An isoleucine sits on one of the target's helices, with side chains from the binder gathered around it, and it makes a good landmark for this site. The target is an antitoxin Xre/MbcA/ParS-like toxin-binding domain-containing protein from Bradyrhizobium, and the binder is a nanobody. Every structure and every change in binding here is a prediction, not a measurement.

Here is the target: MTRNEYVRHSKEHALSLLKAGRAHEAVAWMMTNMRVSPSFRIPREIHAIGICAAAANDAAGVRAYIEGFV

And here is the starting nanobody: QVQLQQSGGGLVQAGGSLRLSCAASGRTSSILLTGWFRQAPGKEREFVGGILSTGSSATYADSVRGRFTISRDDAKATVYLQMNSLKPEDTAVYYCATLTRGSGGYGSLSYDIWGQGTQVTVSS

The predicted pose of the binder on its target:
Amino acid sequence: MTRNEYVRHSKEHALSLLKAGRAHEAVAWMMTNMRVSPSFRIPREIHAIGICAAAANDAAGVRAYIEGFV
Amino acid sequence: QVQLQQSGGGLVQAGGSLRLSCAASGRTSSILLTGWFRQAPGKEREFVGGILSTGSSATYADSVRGRFTISRDDAKATVYLQMNSLKPEDTAVYYCATLTRGSGGYGSLSYDIWGQGTQVTVSS
Repeated sequence: MTRNEYVRHSKEHALSLLKAGRAHEAVAWMMTNMRVSPSFRIPREIHAIGICAAAANDAAGVRAYIEGFV
Repeated sequence: QVQLQQSGGGLVQAGGSLRLSCAASGRTSSILLTGWFRQAPGKEREFVGGILSTGSSATYADSVRGRFTISRDDAKATVYLQMNSLKPEDTAVYYCATLTRGSGGYGSLSYDIWGQGTQVTVSS
């Protein structure tokens, strides 16, 4: 699986969790999958914003967090 | 591209308040996240807080949580940092920065556009 395919697959699953109302799981999924590859790392504050958005039931914020991964 | 213009800042007594502004222009629809950073003399730049381009959620460094608030005015393409209960330790040059959608997204790991910086000085 290429890096681009891995990121796309991870985002698709996270977005499906979000659509099902499972915002915390959507963020946890992205956090876990974006940490497993040394070729992909992001600032900790990005994950922190995702967690905060899920805790606040901010679906638009969680979507924006997920869609920023490329 | 995106340009950032900062305003606000200055000298304030401990316990006081200031509001910093970070106005974006250009391709502002490409902005994913706006962050605030600060750098005190002789210290490394540190993250203060950040806000996503949509939604209402922000995050903060522990040292400012509960005292600082980030908000966004979409009509003006402007992000604000409201600083309350200021302490001498908050004295620094404050920077706003954006991470944009470009080819990198979050994967580029760096904020790619920076404001010019504004001095905040808190006297004891």

Numbering runs sequentially along each chain, with no antibody scheme. Our landmark is target Ile49, part of a hydrophobic patch with Ile46 and Tyr65, and the site also includes the acidic Glu45 and Asp58. Each variant is made from the running best, initially the starting nanobody.

## Positions 56, 59 and 109

We begin with Ser56 to Arg and Thr59 to Val in the binder's CDR2, plus Leu109 to Ile in CDR3. Ser56 makes a backbone hydrogen bond to target Asp58, Thr59 rests on Ile49, and Leu109 lies against Arg41 and Ile42.

Predicted binding by this variant surpasses that of the running best, so all three edits carry forward. Arg56 keeps the backbone bond, adding a salt bridge with Asp58 and a hydrogen bond to the backbone of target Ala56. Val59 covers target Ala48, Ile49 and Cys52, while Ile109 retains only Arg41. Charge pairing and a better hydrophobic match are both plausible, but we cannot separate them.

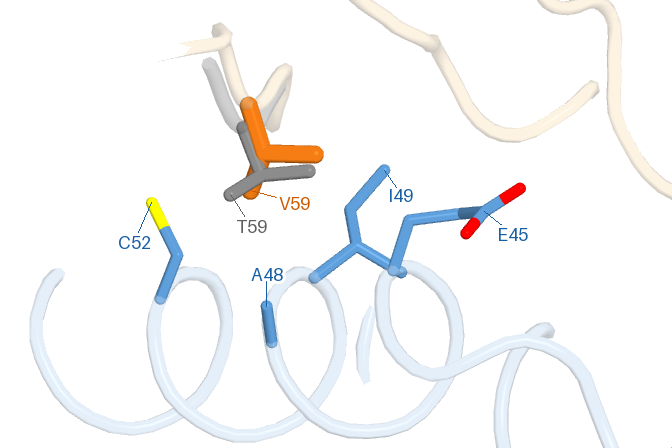
Thr59 to Val, with the old side chain in gray, the new one in orange, and target Glu45, Ala48, Ile49 and Cys52 in blue. In every panel, a dashed line is a polar contact in that particular model; the description keeps to bonds found in a majority of the models.

## Position 109

Next comes Ile109 to Gly, removing the side chain that leans on target Arg41.

Applied to this binder, the edit is predicted to benefit binding, and it stays. Gly109 only grazes Arg41 and Pro43, so added contact does not explain the gain. Perhaps glycine's flexibility lets CDR3 settle more comfortably.

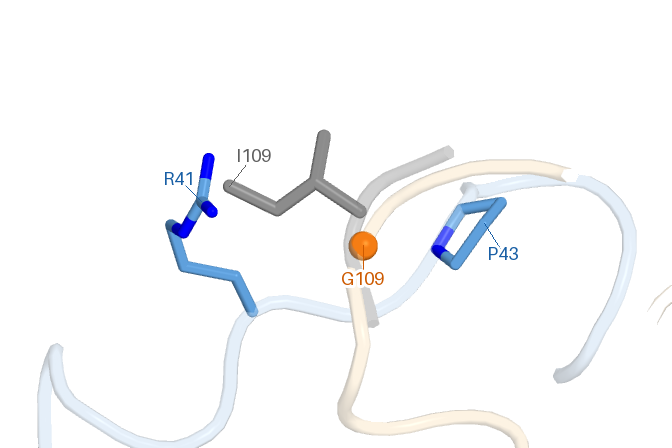
Ile109 to Gly, beside target Arg41 and Pro43.

## Position 32

In CDR1, Leu32 to Arg replaces a side chain that sits against target Gly68.

In our computations, the edit weakens binding, so leucine remains. Arg32 still meets Gly68, which leaves the loss without an obvious cause. The exposed backbone at a glycine may suit a compact, nonpolar partner better than a long, charged one.

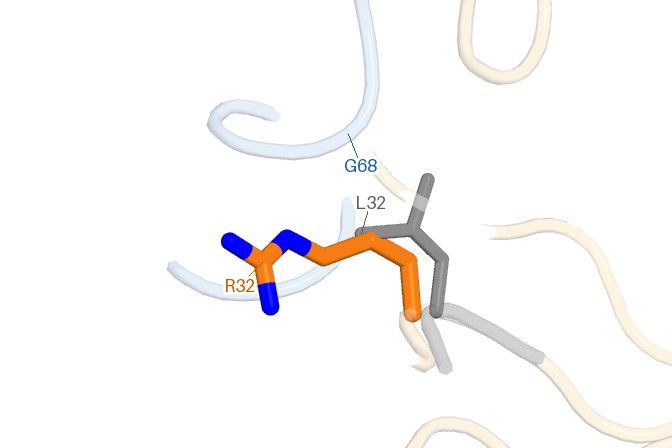
Leu32 to Arg, beside target Gly68.

## Position 106

Now consider Tyr106 to Asp in CDR3. The tyrosine nestles among target Ile46, Tyr65, Gly68 and Phe69. It hydrogen-bonds to the backbones of Ala64 and Tyr65, and its own backbone pairs with that of Gly68.

As long as this edit is included, the binder is expected to fall far below the running best, so it is dropped. No reliable bound arrangement emerges. Aspartate probably leaves the ring's space empty while bringing a charge into hydrophobic surroundings.

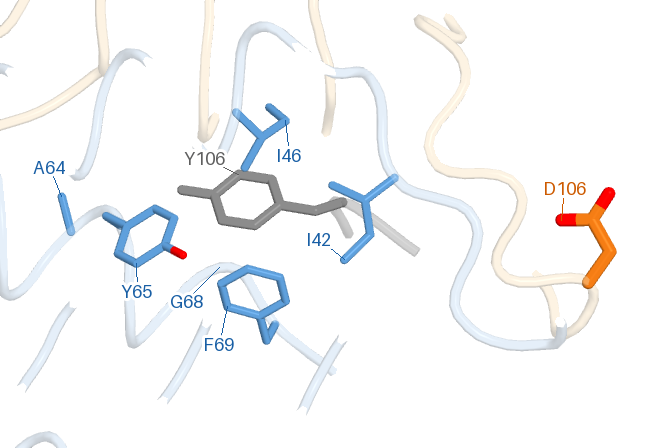
Tyr106 to Asp, overlaid on the earlier pose, with target Ile46, Ala64, Tyr65, Gly68 and Phe69.

## Arginine at position 111

Further along CDR3, Tyr111 to Arg replaces a residue that both lies against target Glu45 and hydrogen-bonds to it.

The predicted outcome is a large loss of affinity, and the tyrosine stays. You might expect a salt bridge with Glu45, but the variant cannot be placed on the target with confidence. An opposite charge seems a poor substitute for the tyrosine's shape and hydrogen-bond geometry.

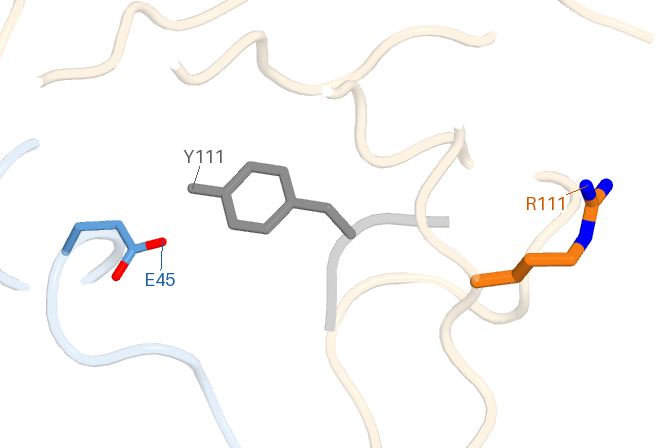
Tyr111 to Arg, overlaid on the earlier pose, with target Glu45.

## Lysine at position 111

Tyr111 to Lys exchanges that same partner of target Glu45 for a slimmer, positively charged side chain.

Built from the running best, this variant is predicted to be much the weaker binder and is set aside. Its placement is also uncertain. Lysine and arginine both lack a rigid ring tipped with a hydroxyl, which may be what this spot needs.

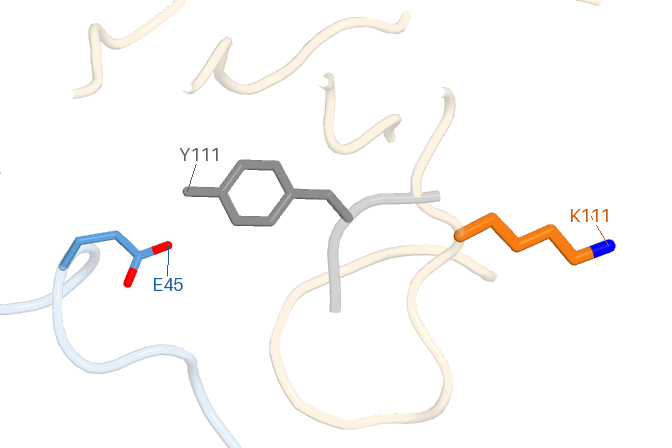
Tyr111 to Lys, overlaid on the earlier pose, with target Glu45.

## Position 107

Gly107 to His adds a ring where CDR3 only brushes target Arg41 and Ile42.

Predicted binding by this variant resembles that of the running best, which keeps its glycine. His107 presses against target Phe40, Ile42 and Phe69, while binder Leu52 loses contact with target Gly61. Those changes may cancel, or burying a polar ring may cost what the packing earns.

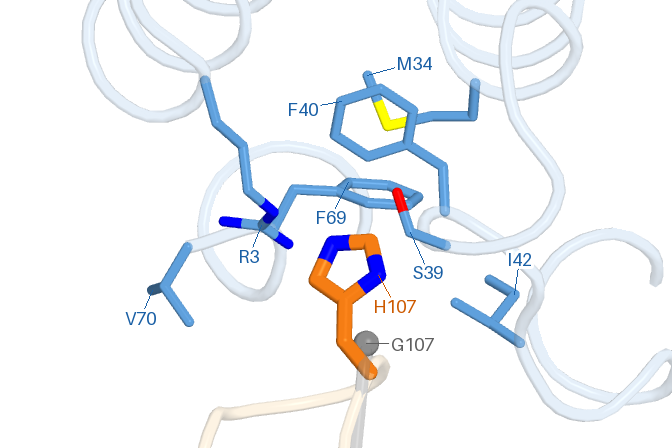
Gly107 to His, with target residues including Phe40, Ile42 and Phe69.

## Positions 54, 55 and 106

This variant combines Thr54 to Asn and Gly55 to Leu in CDR2 with Tyr106 to Asp. Thr54 and Gly55 skim the target around Ala60 and Gly61, while Tyr106 occupies its niche by Ile46 and Phe69.

Applied together, the edits are predicted to be highly detrimental to binding, and none is kept. There is no dependable complex to inspect. Asp106 already causes a large loss alone, so we learn little about its companions.

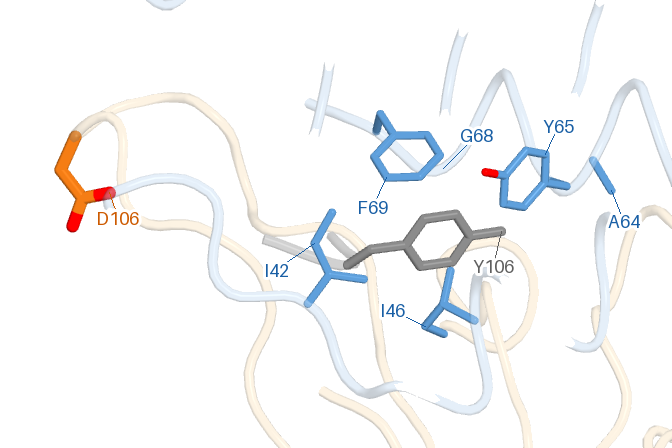
Tyr106 to Asp in the combined variant, overlaid on the earlier pose, with target Ile46, Tyr65, Gly68 and Phe69.

## Positions 109 and 111

Here Gly109 to Arg accompanies Tyr111 to Phe. The glycine lightly touches target Arg41 and Pro43, and the tyrosine engages Glu45.

In our computations, the pair sharply weakens binding and is discarded. Neither new residue holds a consistent contact with the target, although binder Thr54 gains a hydrogen bond to the backbone of target Ala60. The missing hydroxyl could be responsible, as could an arginine placed near the positive Arg41.

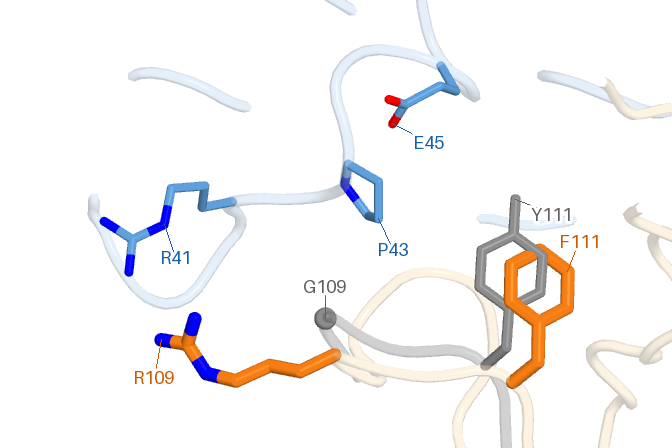
Tyr111 to Phe and Gly109 to Arg, with target Arg41, Pro43 and Glu45.

## Position 51

Back in CDR2, Ile51 to Lys changes a residue with only glancing contact to target Ile49.

With this edit included, predicted binding tracks the running best closely, and isoleucine is retained. Lys51 is just as marginal to Ile49. The side chain probably contributes little to the interface, which would explain why a charge is tolerated.

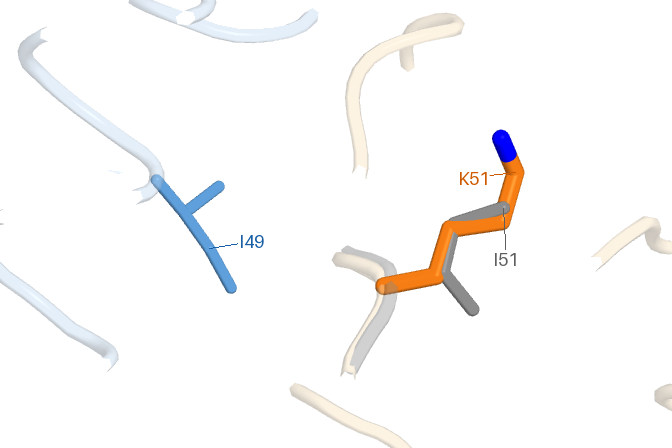
Ile51 to Lys, near target Ile49.

## Position 99

Leu99 to Ile shifts a branch point in a CDR3 residue that just reaches target Ile46.

The predicted outcome is a gain of affinity, giving a new running best. Ile99 also only brushes Ile46, and binder Tyr106 loses its hydrogen bond to the backbone of target Tyr65. The contacts do not explain the gain, though branching nearer the backbone might steady the loop's base.

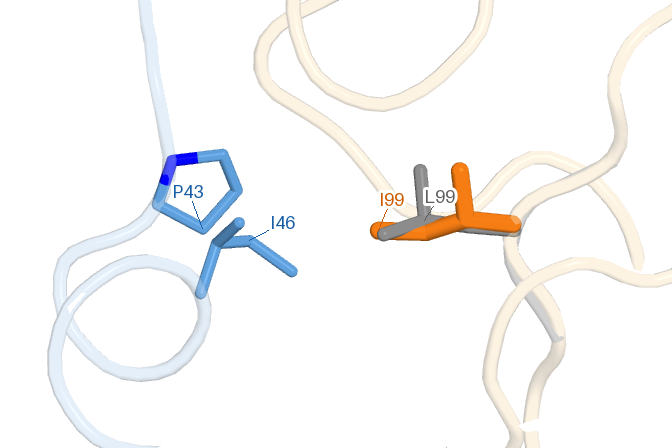
Leu99 to Ile, near target Pro43 and Ile46.

## Positions 54 and 107

Now Thr54 to Tyr comes with Gly107 to Ala. Both old residues make faint contacts, Thr54 with target Ala60, Gly61 and Ala64, and Gly107 with Ser39, Arg41 and Ile42.

Built from the running best, this variant is the stronger predicted binder, and both edits carry forward. Tyr54 remains peripheral, Ala107 forms a backbone-to-backbone hydrogen bond with target Arg41, and binder Leu33 regains its starting contact with Ile49. Alanine may favor a loop shape suited to that bond, but neither edit is tested alone.

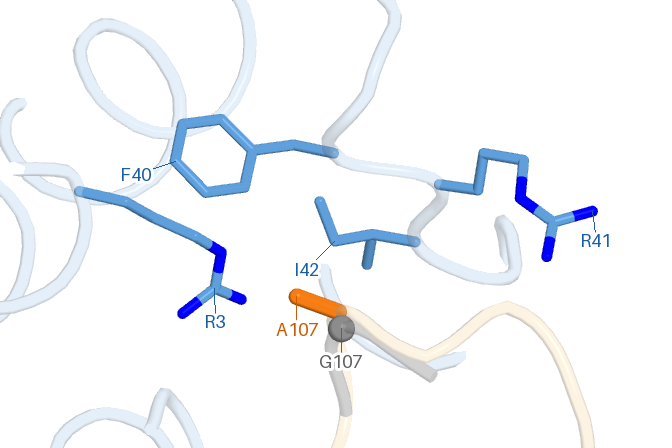
Gly107 to Ala, with target Arg3, Phe40, Arg41 and Ile42.

## Position 57

Ser57 to Leu alters a CDR2 residue that sits on target Ala53 and hydrogen-bonds to Asp58 through both backbone and side chain.

Predicted binding by this variant trails far behind the running best, so serine stays. Leu57 meets target Cys52 and Ala56 instead, and binder Tyr111 picks up Pro43, but position 57 no longer bonds to Asp58. The new hydrophobic contact apparently cannot repay the loss of a small donor fitted to a carboxylate.

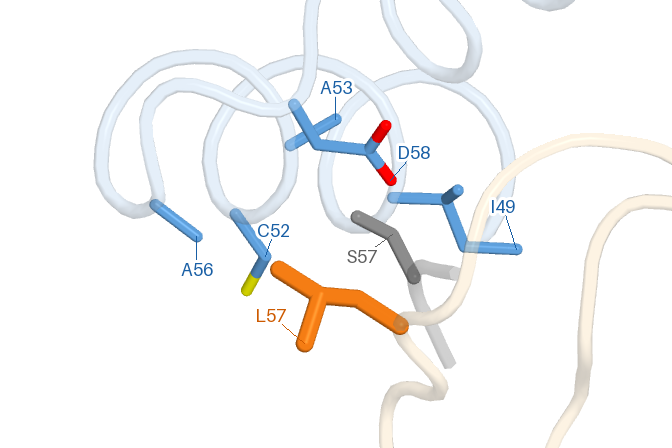
Ser57 to Leu, with target Cys52, Ala53, Ala56 and Asp58.

## Position 50

Gly50 to His introduces a side chain where CDR2 passes lightly over target Ile49.

Applied to this binder, the edit is predicted to harm binding severely and is left behind. With no trustworthy placement, we can only infer that the ring crowds Ile49 or neighboring binder residues.

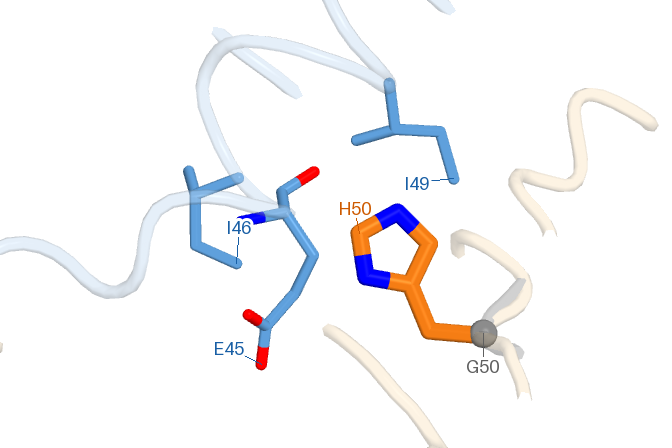
Gly50 to His, overlaid on the earlier pose, with target Glu45, Ile46 and Ile49.

## Positions 33, 55 and 58

Leu33 to Ser in CDR1 joins Gly55 to Arg and Ala58 to Ser in CDR2. Leu33 rests on target Ile49, Gly55 skims Asp58, Ala60 and Gly61, and binder Ala58 grazes Ile49 and Cys52.

In our computations, these edits greatly weaken binding, and the running best stands. The bound arrangement is too uncertain to read. Losing hydrophobic cover over Ile49 is a reasonable suspect, but any of the edits could contribute.

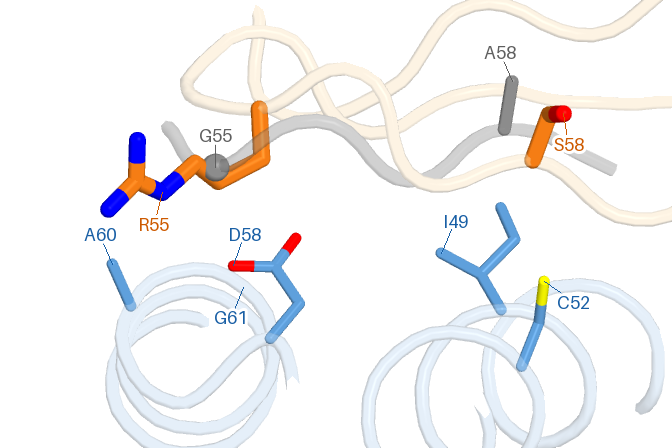
Gly55 to Arg and Ala58 to Ser, with target Ile49, Cys52, Asp58, Ala60 and Gly61.

## Tryptophan at position 32

Leu32 to Trp puts a large aromatic group where CDR1's leucine meets target Gly68.

As long as this edit is included, the binder is expected to underperform the running best, so leucine stays. Trp32 keeps Gly68, reaches target Ile46 and Phe69, and hydrogen-bonds to the backbone of Ala64. These richer contacts do not explain the loss. Like arginine, tryptophan may be too large for a surface shared with binder Tyr106.

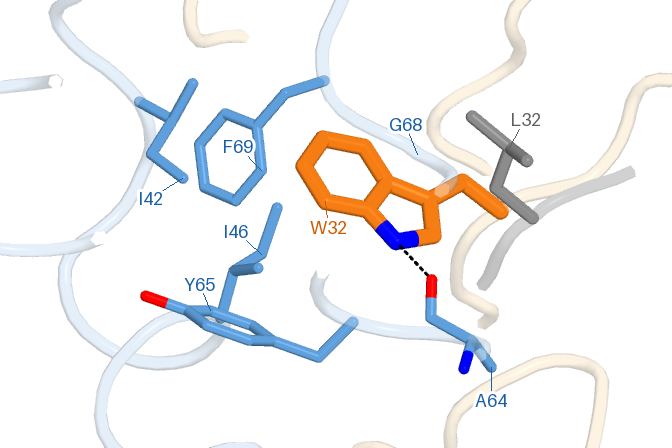
Leu32 to Trp, with target Ile46, Ala64, Gly68 and Phe69.

## The overall best and its interface

The overall best is the variant that adds Tyr54 and Ala107 to the earlier Arg56, Val59, Ile99 and Gly109. It is predicted to bind far better than the start, with a confidently modelled interface.

Its sequence is: QVQLQQSGGGLVQAGGSLRLSCAASGRTSSILLTGWFRQAPGKEREFVGGILSYGRSAVYADSVRGRFTISRDDAKATVYLQMNSLKPEDTAVYYCATITRGSGGYASGSYDIWGQGTQVTVSS

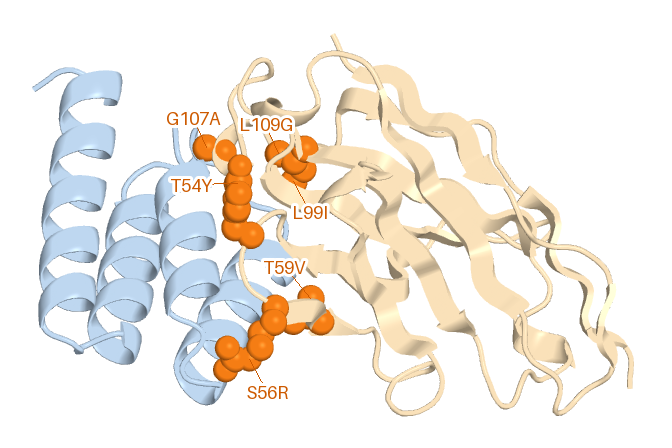
The whole final complex, with the target pale blue, the binder pale orange, and side chains that differ from the start as orange spheres.

So what does this target want? The predictions favor a nonpolar center, with binder Leu33, Leu52 and Val59 around target Ile49, and Ile99 against Ile46. They favor tyrosine at binder position 106, filling the niche by target Tyr65 and Phe69, and at 111, offering a ring and a hydroxyl to Glu45. At target Asp58, they favor the small hydrogen-bonding Ser57, with Arg56 as a plausible charge partner. Small residues suit binder positions 107 and 109, whose backbones both pair with target Arg41 in the final model.

They argue against trading either of those tyrosines for a charge, putting a bulky hydrophobic residue in place of Ser57, or enlarging binder Gly50 or Leu32. On this surface, predicted binding seems to depend more on how well a side chain fits than on how much of the target it reaches.